Substitutions in a minibinder against a streptococcal LXG domain

The target was an LXG domain-containing protein from Streptococcus, represented by what may be a single domain.

Target sequence: MGVKYSASESSQLMEAMANNIQVANEVTDRLSQGCDHLIAALDSGELMGAAYTAGKGLFSEIIIPAIKKLQAAVDDIQTELNSYRIADAQVSEYGNLDLDQLKKTKELREKQLASIKKAIEAKESFLERVKSIATFNIVSHMESLVILSSAESQIESQIKELEEKIEKLESLSLKSPNISVTV

Starting binder, 92 residues: DDDDDLLDELIELLGEMMDEIKKLAKIVIKLLRQLGSKKSGPFRKFFEDILDDIKEAIKELKKVKDDDDDDDDDDDDDDDRRRRRRRRRRRR

Modelled complex:
């Protein structure tokens, strides 16, 4: 399956992820609040010996490290979303892109360019052969050559634009391989 | 007494933390899948281990509370190979 990109679908995904990260941060804050309540309960002095020792070990060896790892995981996810946003910004101006269509269009333009180059060579060779014939209308053929050269220049520019879009889309796809891939 | 009230409060707080951890696990796993990340398996195991540890802590606190009250419940559990190595393990 080829890579397809939609700026509106990508924007919806980024918004959904940002909302989910905000909910994750809210849950993390509530977990920290629960930690504060556990600390207060342990420090109240009302628990006896073995229960106090077991509770303190659970808190210091399991719960606090787990909260820290949870916070780090959410921060890592935020970092990955930020990286995706940077890559998305390079392609969002194009709206919708289809990598296979871009490659096919580029291939077609390359074939058109090759045909135009052959036509230019044939016209130049013909003009070289007949330039000494006084009745031959060289001006009309020079005008045709100018038209072909202009078409050559335009197609080369179109190929360069397609290559740039392909490169940017491939770069985005590598940063989030499943984003924007549709079947 | 005062000890029983505190044990009840600790048990309630740990239960609330389990509920919040479950919510967080669902959100983080969803986010990892949206990113196409391969970390969802290790992260799921991490959450399951934390929840199991908290469940064990709740069970130990309830046991401390029951030992303070009364011994009547002890021997009726049953003969079918109840594991008596529980004390050595807090392993999961």
């Amino acid at each position: 399956m080829g890579v397809k990109y939609s700026a509106s679908e990508s924007s919806q995904l980024m918004e959904a992820m940002a909302n989910n990260i905000q909910v994750a941060n809210e849950v993390t804050d509530r977990l920290s609040q629960g930690c504060d309540h556990l600390i207060a309960a342990l420090d109240s002095g009302e628990l006896m010996g073995a229960a106090y020792t077991a509770g303190k070990g659970l808190f210091s060896e399991i719960i606090i490290p787990a909260i820290k790892k949870l916070q780090a995981a959410v921060d890592d996810i935020q970092t990955e979303l930020n990286s995706y946003r940077i890559a998305d910004a390079q392609v969002s101006e194009y709206g919708n892109l289809d990598l296979d269509q871009l490659k096919k269009t580029k291939e077609l333009r390359e074939k058109q360019l090759a045909s135009i180059k052959k036509a230019i060579e044939a016209k130049e060779s013909f003009l070289e052969r007949v330039k000494s014939i006084a009745t031959f209308n060289i001006v009309s053929h020079m005008e045709s050559l100018v038209i072909l050269s202009s078409a050559e220049s335009q197609i080369e520019s179109q190929i360069k634009e397609l290559e740039e879009k392909i490169e940017k889309l491939e770069s985005l796809s590598l940063k989030s391989p499943n984003i924007s891939v549709t079947v | 007494d005062d000890d029983d009230d505190l044990l009840d409060e600790l048990i309630e707080l740990l239960g609330e933390m389990m509920d919040e951890i479950k919510k967080l696990a669902k959100i983080v796993i969803k986010l990892l899948r949206q990113l196409g990340s391969k970390k969802s398996g290790p992260f799921r195991k991490f959450f399951e281990d934390i929840l199991d540890d908290i469940k064990e802590a709740i069970k130990e606190l309830k046991k401390v509370k029951d030992d303070d009250d009364d011994d009547d419940d002890d021997d009726d559990d049953d003969d079918d190979r109840r594991r008596r190595r529980r004390r050595r393990r807090r392993r999961r």

The site was a largely helical surface, formed mainly by target residues 13 to 84 and mixing nonpolar side chains with charged ones such as Arg30, Glu46 and Glu80. The binder lay against it with two helices. All structures and binding effects described here were computed, not measured.

Each step altered the baseline, the best design up to that point. Substituted residues are the binder's, and the residues they touched are the target's.

Step 1. The substitutions were p.Leu24Val, p.Leu32Ile and p.Asp53Leu. In helix 1, Leu24 had rested on target Ala24, Val27 and Leu70, and Leu32 on Ile77; in helix 2, Asp53 had touched Ile62. The variant showed poorer predicted binding and could not be placed reliably. Valine is shorter than leucine and branches nearer the backbone, so it may have fitted less well.

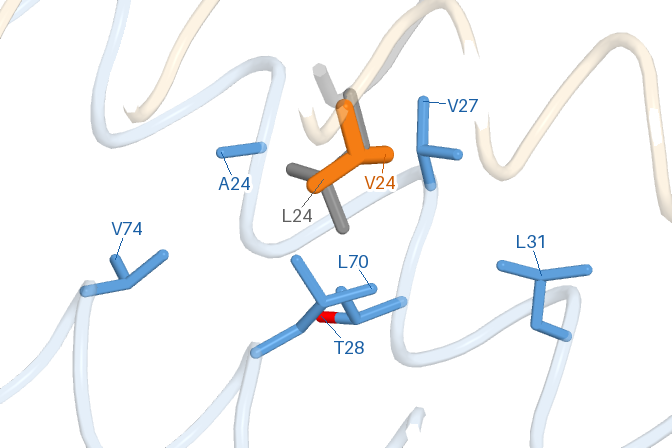
Close-up of p.Leu24Val near target Ala24, Val27 and Leu70, with the old side chain gray, the new one orange and target residues blue. The close-ups each come from a single predicted structure, whose polar contacts are dashed; only those that persist from model to model count as bonds in the text.

Step 2. This step combined p.Leu7Tyr, p.Leu31Ala and p.Leu35Asn. Leu7 had touched target Leu47; Leu31 had lain among Met17, Asn20, Ile21 and Ile77, and Leu35 against Met17, Ile77 and Glu80. Predicted affinity was greatly reduced, and no dependable complex emerged. Removing neighboring leucines probably left the target's Met17 and Ile77 poorly covered.

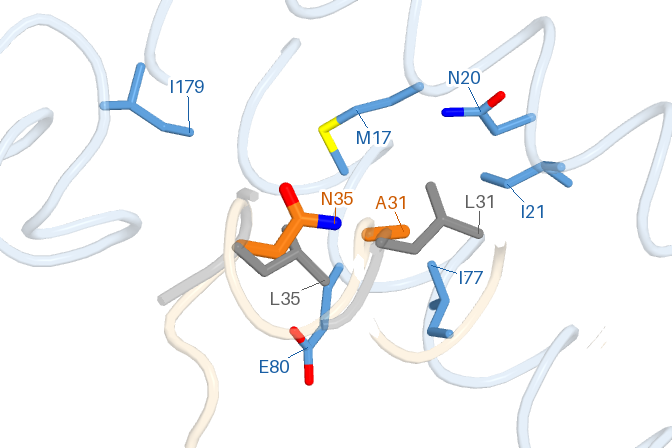
The p.Leu35Asn and p.Leu31Ala side chains, overlaid on the earlier pose, beside target Met17, Ile21, Ile77 and Glu80.

Step 3. Next came p.Leu6Phe, where leucine had met target Ala41, Glu46 and Leu47, and p.Leu35Ala, beside Met17, Ile77 and Glu80. The variant was predicted to bind far less avidly than the baseline. Its position was uncertain, but lost packing at 35 or an ill-fitting ring at 6 could have been responsible.

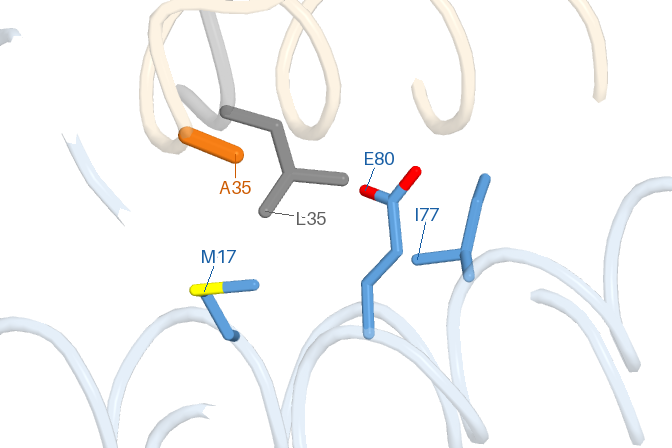
The p.Leu35Ala substitution beside target Met17, Ile77 and Glu80.

Step 4. The substitutions p.Leu10Asn, p.Val28Thr and p.Phe46Trp replaced residues that had, respectively, packed against target Leu47, grazed Val74 and Ile77, and covered Lys69 and Leu70. With these in the sequence, expected affinity was lower, and the binding mode was unresolved. Polar groups facing hydrocarbon shed water without finding new partners, which may have disfavored asparagine and threonine.

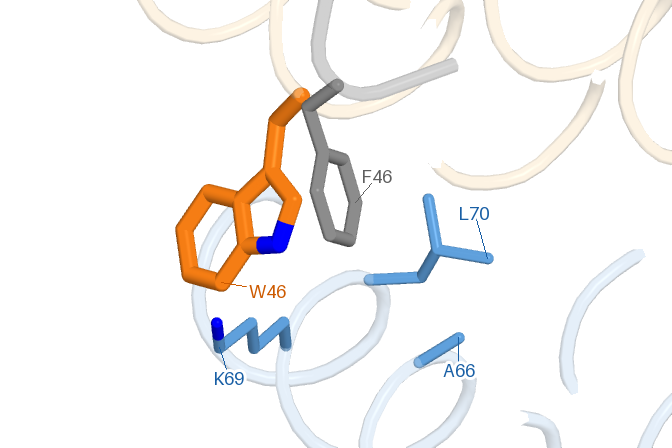
The p.Phe46Trp side chain, overlaid on the earlier pose, near target Ala66, Lys69 and Leu70.

Step 5. Here p.Leu7Trp, facing target Leu47, accompanied p.Leu31Arg, facing Met17, Asn20, Ile21 and Ile77, and p.Asp53Ile, facing Ile62. Modelled binding dropped, with no trustworthy arrangement of the chains. A charge in the mostly nonpolar surroundings of binder position 31 was a plausible cause.

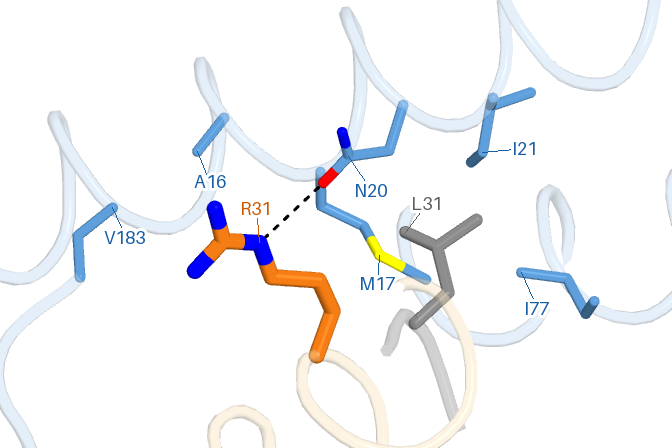
The p.Leu31Arg substitution near target Met17, Asn20, Ile21 and Ile77.

Step 6. This step paired p.Leu31Arg with p.Asp3Leu and p.Leu24Ile. Asp3 had only brushed target Glu46, Leu47 and Met48; the leucines had occupied the patches around Ile21 and Val27. The variant showed poorer computed binding and no convincing placement. The recurrence strengthened the case against arginine without isolating it.

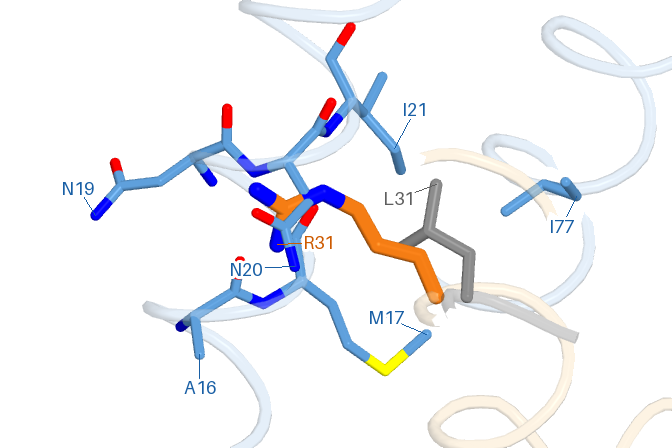
The p.Leu31Arg side chain, overlaid on the earlier pose, among target Met17, Asn20, Ile21 and Ile77.

Step 7. The substitutions were p.Met17Phe, p.Leu31Met and p.Ile50Met. Binder Met17 had touched target Leu31 and Leu38, binder Leu31 the patch around Ile21, and Ile50 target Ala66. Predicted affinity was essentially unchanged, and the baseline stayed. Phe17 reached target Leu31, Gly34, Cys35, Phe59 and Ile63, and both methionines kept their predecessors' partners, but binder Leu7 lost Leu47. Nonpolar replacements seemed tolerable here, with gains offsetting losses.

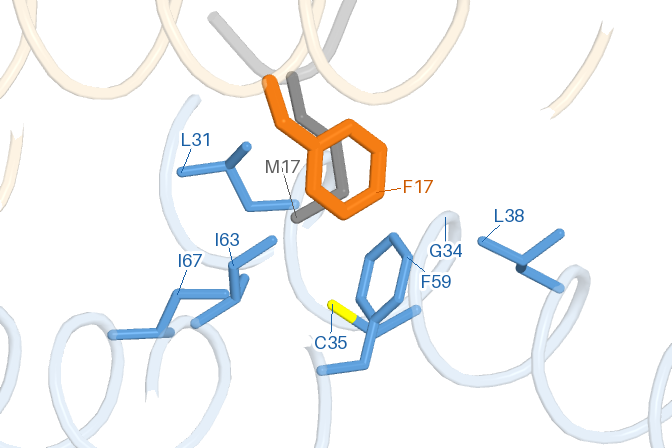
The p.Met17Phe substitution among target Leu31, Gly34, Cys35, Phe59 and Ile63.

Step 8. The next variant carried p.Ile21Glu, p.Leu24Ile and p.Leu31Gln. Binder Ile21 had packed against target Leu31, and the leucines against the Val27 and Ile21 patches. Binding was expected to be far less avid than the baseline's. No reliable complex was obtained; a carboxylate and an amide had probably interrupted the hydrophobic face of helix 1.

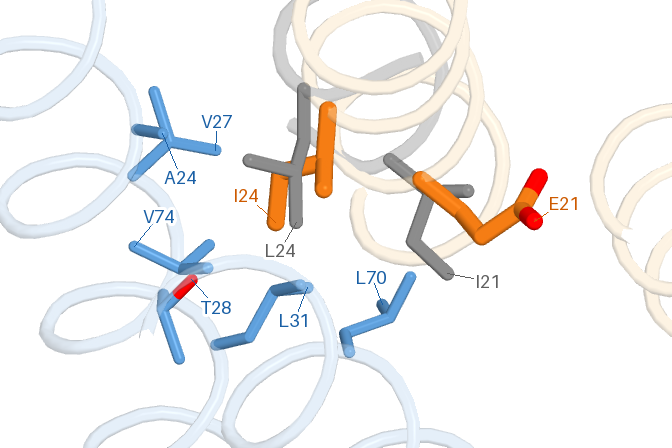
The p.Leu24Ile and p.Ile21Glu substitutions near target Val27, Leu31 and Leu70.

Step 9. This step introduced p.Leu6Asn, p.Leu32Phe and p.Ala57Val. Leu6 had touched target Ala41, Glu46 and Leu47, Leu32 had touched Ile77, and Ala57, in helix 2, Leu58. With these in place, predicted affinity was much higher, and the variant became the baseline. Val57 extended across target Leu58, Phe59, Ile62 and Ile63, Phe32 retained Ile77, and Asn6 merely grazed Glu46 and Leu47. Valine may have filled space that alanine left empty, although the contributions were not separated.

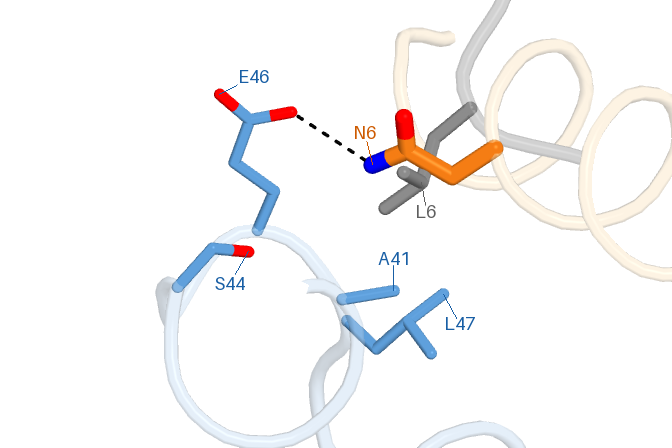
The p.Leu6Asn substitution near target Ala41, Glu46 and Leu47.

Step 10. The substitutions were p.Ile21Phe and p.Leu35Phe. Binder Ile21 had contacted target Leu31, Ile67 and Leu70; Leu35 had contacted Met17 and Glu80, with a backbone hydrogen bond to Ser176. Computed binding fell sharply. Phe21 exchanged Ile67 for Ala66, and Phe35 added Leu81 but lost the hydrogen bond. Binder Met17 also lost Ile67, suggesting that the rings disturbed a fit suited to aliphatic side chains.

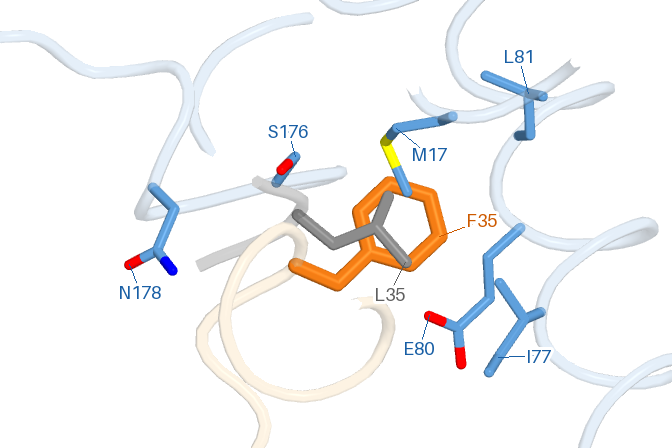
The p.Leu35Phe substitution near target Met17, Glu80, Leu81 and Ser176.

Step 11. Here p.Gly36Leu altered a loop residue that had skimmed target Pro177 and Asn178, and p.Lys39Asp altered a helix 2 residue salt-bridged to Glu80. The variant showed much poorer predicted binding and no well-defined position. Aspartate would repel Glu80, and leucine might have strained a turn that glycine accommodated.

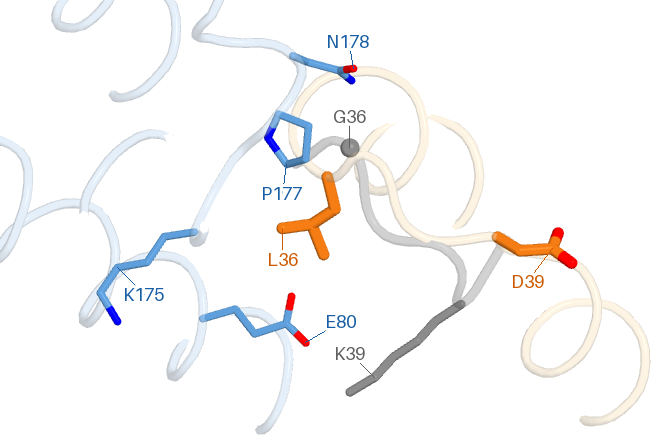
The p.Gly36Leu and p.Lys39Asp side chains, overlaid on the earlier pose, near target Glu80, Pro177 and Asn178.

Step 12. This step combined p.Asp3Gln and p.Phe46Leu. Asp3 had lightly touched target Glu46 and Met48, and Phe46 had covered Lys69 and Leu70. Predicted affinity was greatly improved, and both were carried into the baseline. Gln3 hydrogen-bonded to the Met48 backbone, while Leu46 kept only Lys69. Binder Ser37 gained a hydrogen bond to Glu80, and Lys39 a salt bridge to Asp76. Replacing a negative charge near target Glu46 with a neutral donor probably helped, though leucine's share was unknown.

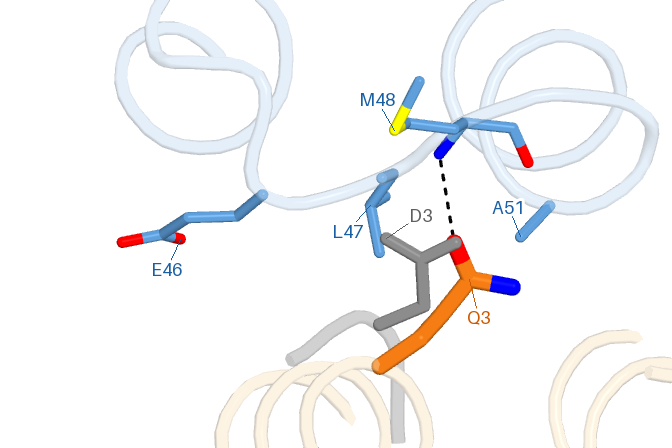
The p.Asp3Gln substitution near target Glu46, Leu47, Met48 and Ala51.

Step 13. The substitutions were p.Glu20Arg, p.Ile21Leu and p.Leu46Val. Glu20 had formed a salt bridge with target Arg30, Ile21 had met Leu31, Ile67 and Leu70, and Leu46 had met Lys69. The variant was predicted to bind far less avidly than the baseline. Arg20 lay against Arg30, Leu21 kept only target Leu31, and Val46 had no stable partner. Charge repulsion and thinner packing probably compounded each other.

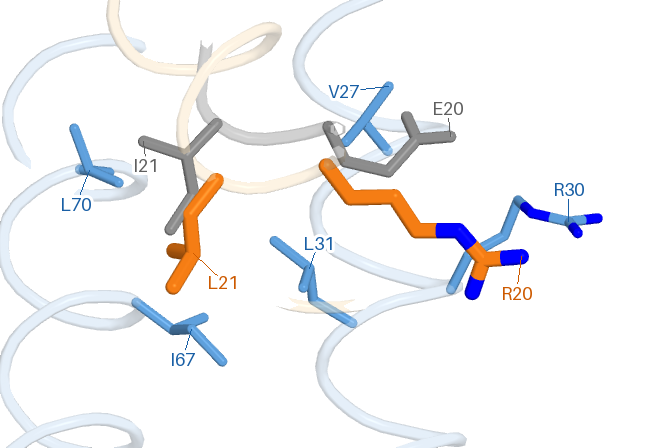
The p.Glu20Arg and p.Ile21Leu substitutions near target Arg30, Leu31, Ile67 and Leu70.

Step 14. Next came p.Asn6His, p.Met17Asn and p.Phe32His. Asn6 had hydrogen-bonded to the target's Glu46 backbone, Met17 had touched Leu31, Gly34 and Ile67, and Phe32 had touched Ile77. With these substitutions, expected affinity was much lower. His6 still bonded to Glu46 and His32 still met Ile77, but Asn17 kept only Gly34. A short polar residue there likely left target Leu31 and Ile67 underpacked.

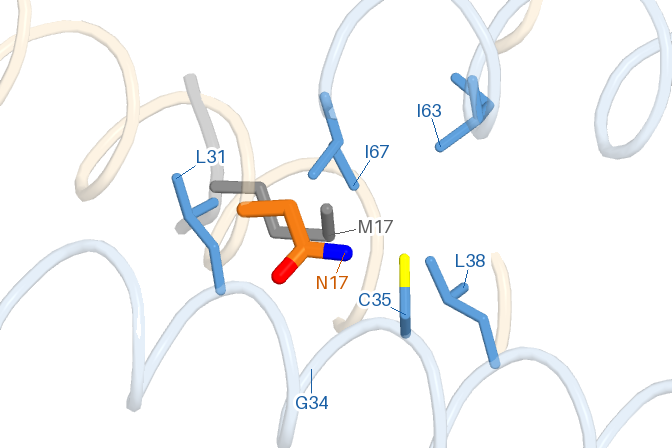
The p.Met17Asn substitution near target Leu31, Gly34 and Ile67.

Step 15. This variant carried p.Gln3Met, p.Phe32Ile and p.Phe43Met. Gln3 had bonded to the target's Met48 backbone, Phe32 had rested on Ile77, and Phe43 on Leu70 and Ala73. Modelled binding dropped steeply. Met3 touched Ala51 but gave up the hydrogen bond, Ile32 scarcely reached Ile77, and Met43 kept only Ala73. Each had surrendered an interaction, so the cost may have been shared.

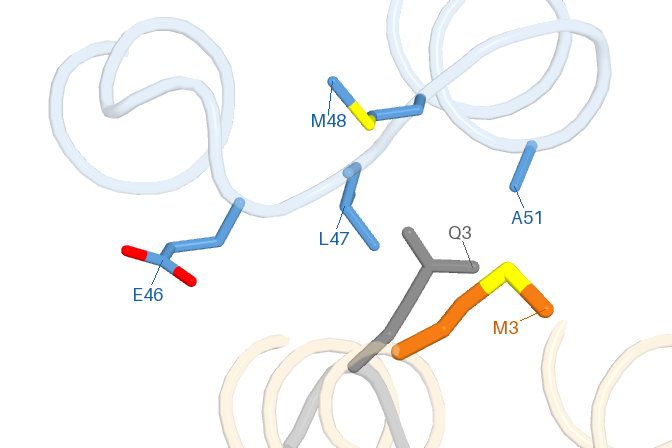
The p.Gln3Met substitution near target Glu46, Met48 and Ala51.

Step 16. The substitutions p.Asp74Pro and p.Arg85Ala lay in the binder's charged tail, where neither residue had held a lasting target contact. The variant showed about the same predicted binding and was not adopted. The new residues also made no persistent contact, consistent with positions outside the interface.

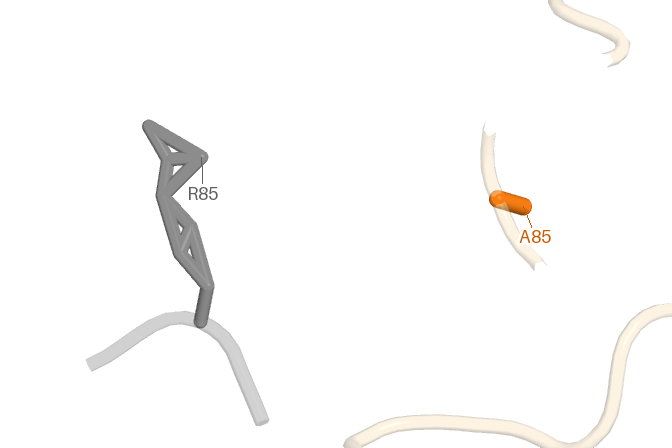
The p.Arg85Ala substitution, with the earlier binder overlaid on the new pose and no target residue near enough to draw.

Step 17. This step joined p.Met17Ile, p.Lys30Ile and p.Leu61Gly. Met17 had touched target Leu31, Gly34 and Ile67, Lys30 had grazed Asn20, and Leu61, in helix 2, had covered Leu58 and Phe59. Computed affinity was reduced. Ile17 traded Ile67 for Leu38 and Ile63, Ile30 remained peripheral, and Gly61 lost contact. Glycine offers no side chain and destabilizes helices, making it a likely contributor.

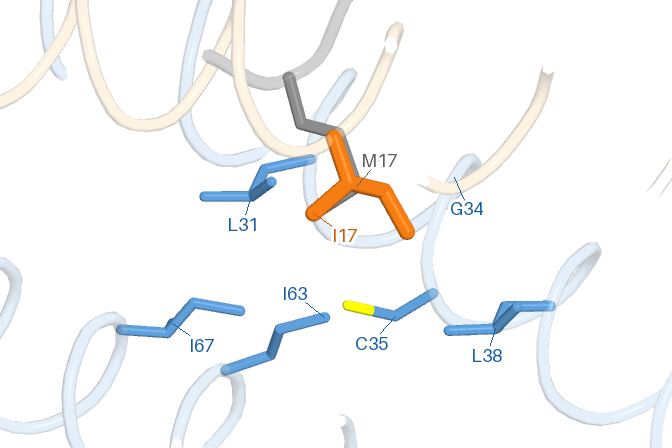
The p.Met17Ile substitution among target Leu31, Gly34, Leu38, Ile63 and Ile67.

Step 18. The substitutions were p.Leu24Ile, p.Ile50Met and p.Leu61Tyr. Leu24 had contacted target Ala24, Val27, Thr28 and Leu70; Ile50, Ala66 and Leu70; and Leu61, Leu58 and Phe59. The variant was expected to bind far less avidly than the baseline. Ile24 lost Thr28, Met50 kept its partners, and Tyr61 touched Gly55 instead of Leu58 and Phe59. Binder Gln3 and Asn6 lost their bonds to the target backbone, suggesting that altered packing had shifted the binder.

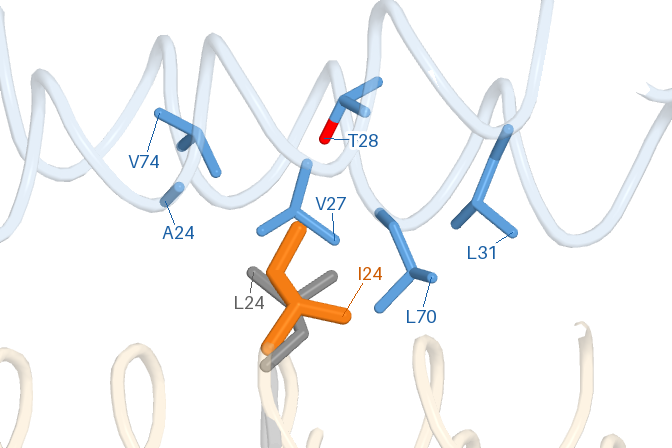
The p.Leu24Ile substitution near target Ala24, Val27, Thr28 and Leu70.

The best design was that of step 12, carrying p.Asp3Gln, p.Leu6Asn, p.Leu32Phe, p.Phe46Leu and p.Ala57Val. Its interface was modelled with confidence, and its predicted binding far exceeded that of the starting design.

Final sequence: DDQDDNLDELIELLGEMMDEIKKLAKIVIKLFRQLGSKKSGPFRKLFEDILDDIKEVIKELKKVKDDDDDDDDDDDDDDDRRRRRRRRRRRR

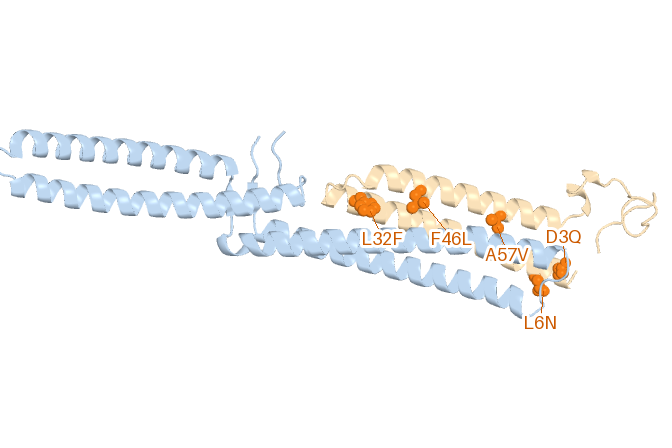
The final complex, with the target pale blue, the binder pale orange and side chains that differ from the start as orange spheres.

The predictions favored a continuous nonpolar face, although substitutions always came in groups and individual preferences remained inferences. On binder helix 1, Leu7 and Leu10 covered target Leu47; Met17, Ile21 and Leu24 covered the region of target Leu31, Ile67 and Leu70; and Leu31, Phe32 and Leu35 covered that of target Met17 and Ile77. On helix 2, Phe43, Ile50, Val57 and Leu61 continued the packing from target Ala73 to Leu58. Shape appeared to matter, with isoleucine preferred at binder position 21 and leucine at 24, 35 and 61.

At the margins, the predictions favored neutral amides at binder positions 3 and 6, bonding to the target's Met48 and Glu46 backbone, an acid at 20 opposite target Arg30, and a base at 39 opposite Asp76 and Glu80. They disfavored variants that reversed those charges, put polar residues at binder positions 17, 21, 31 or 35, placed valine or isoleucine at 24, shrank the leucines at 31, 35 or 61, or introduced rings at 21 and 35.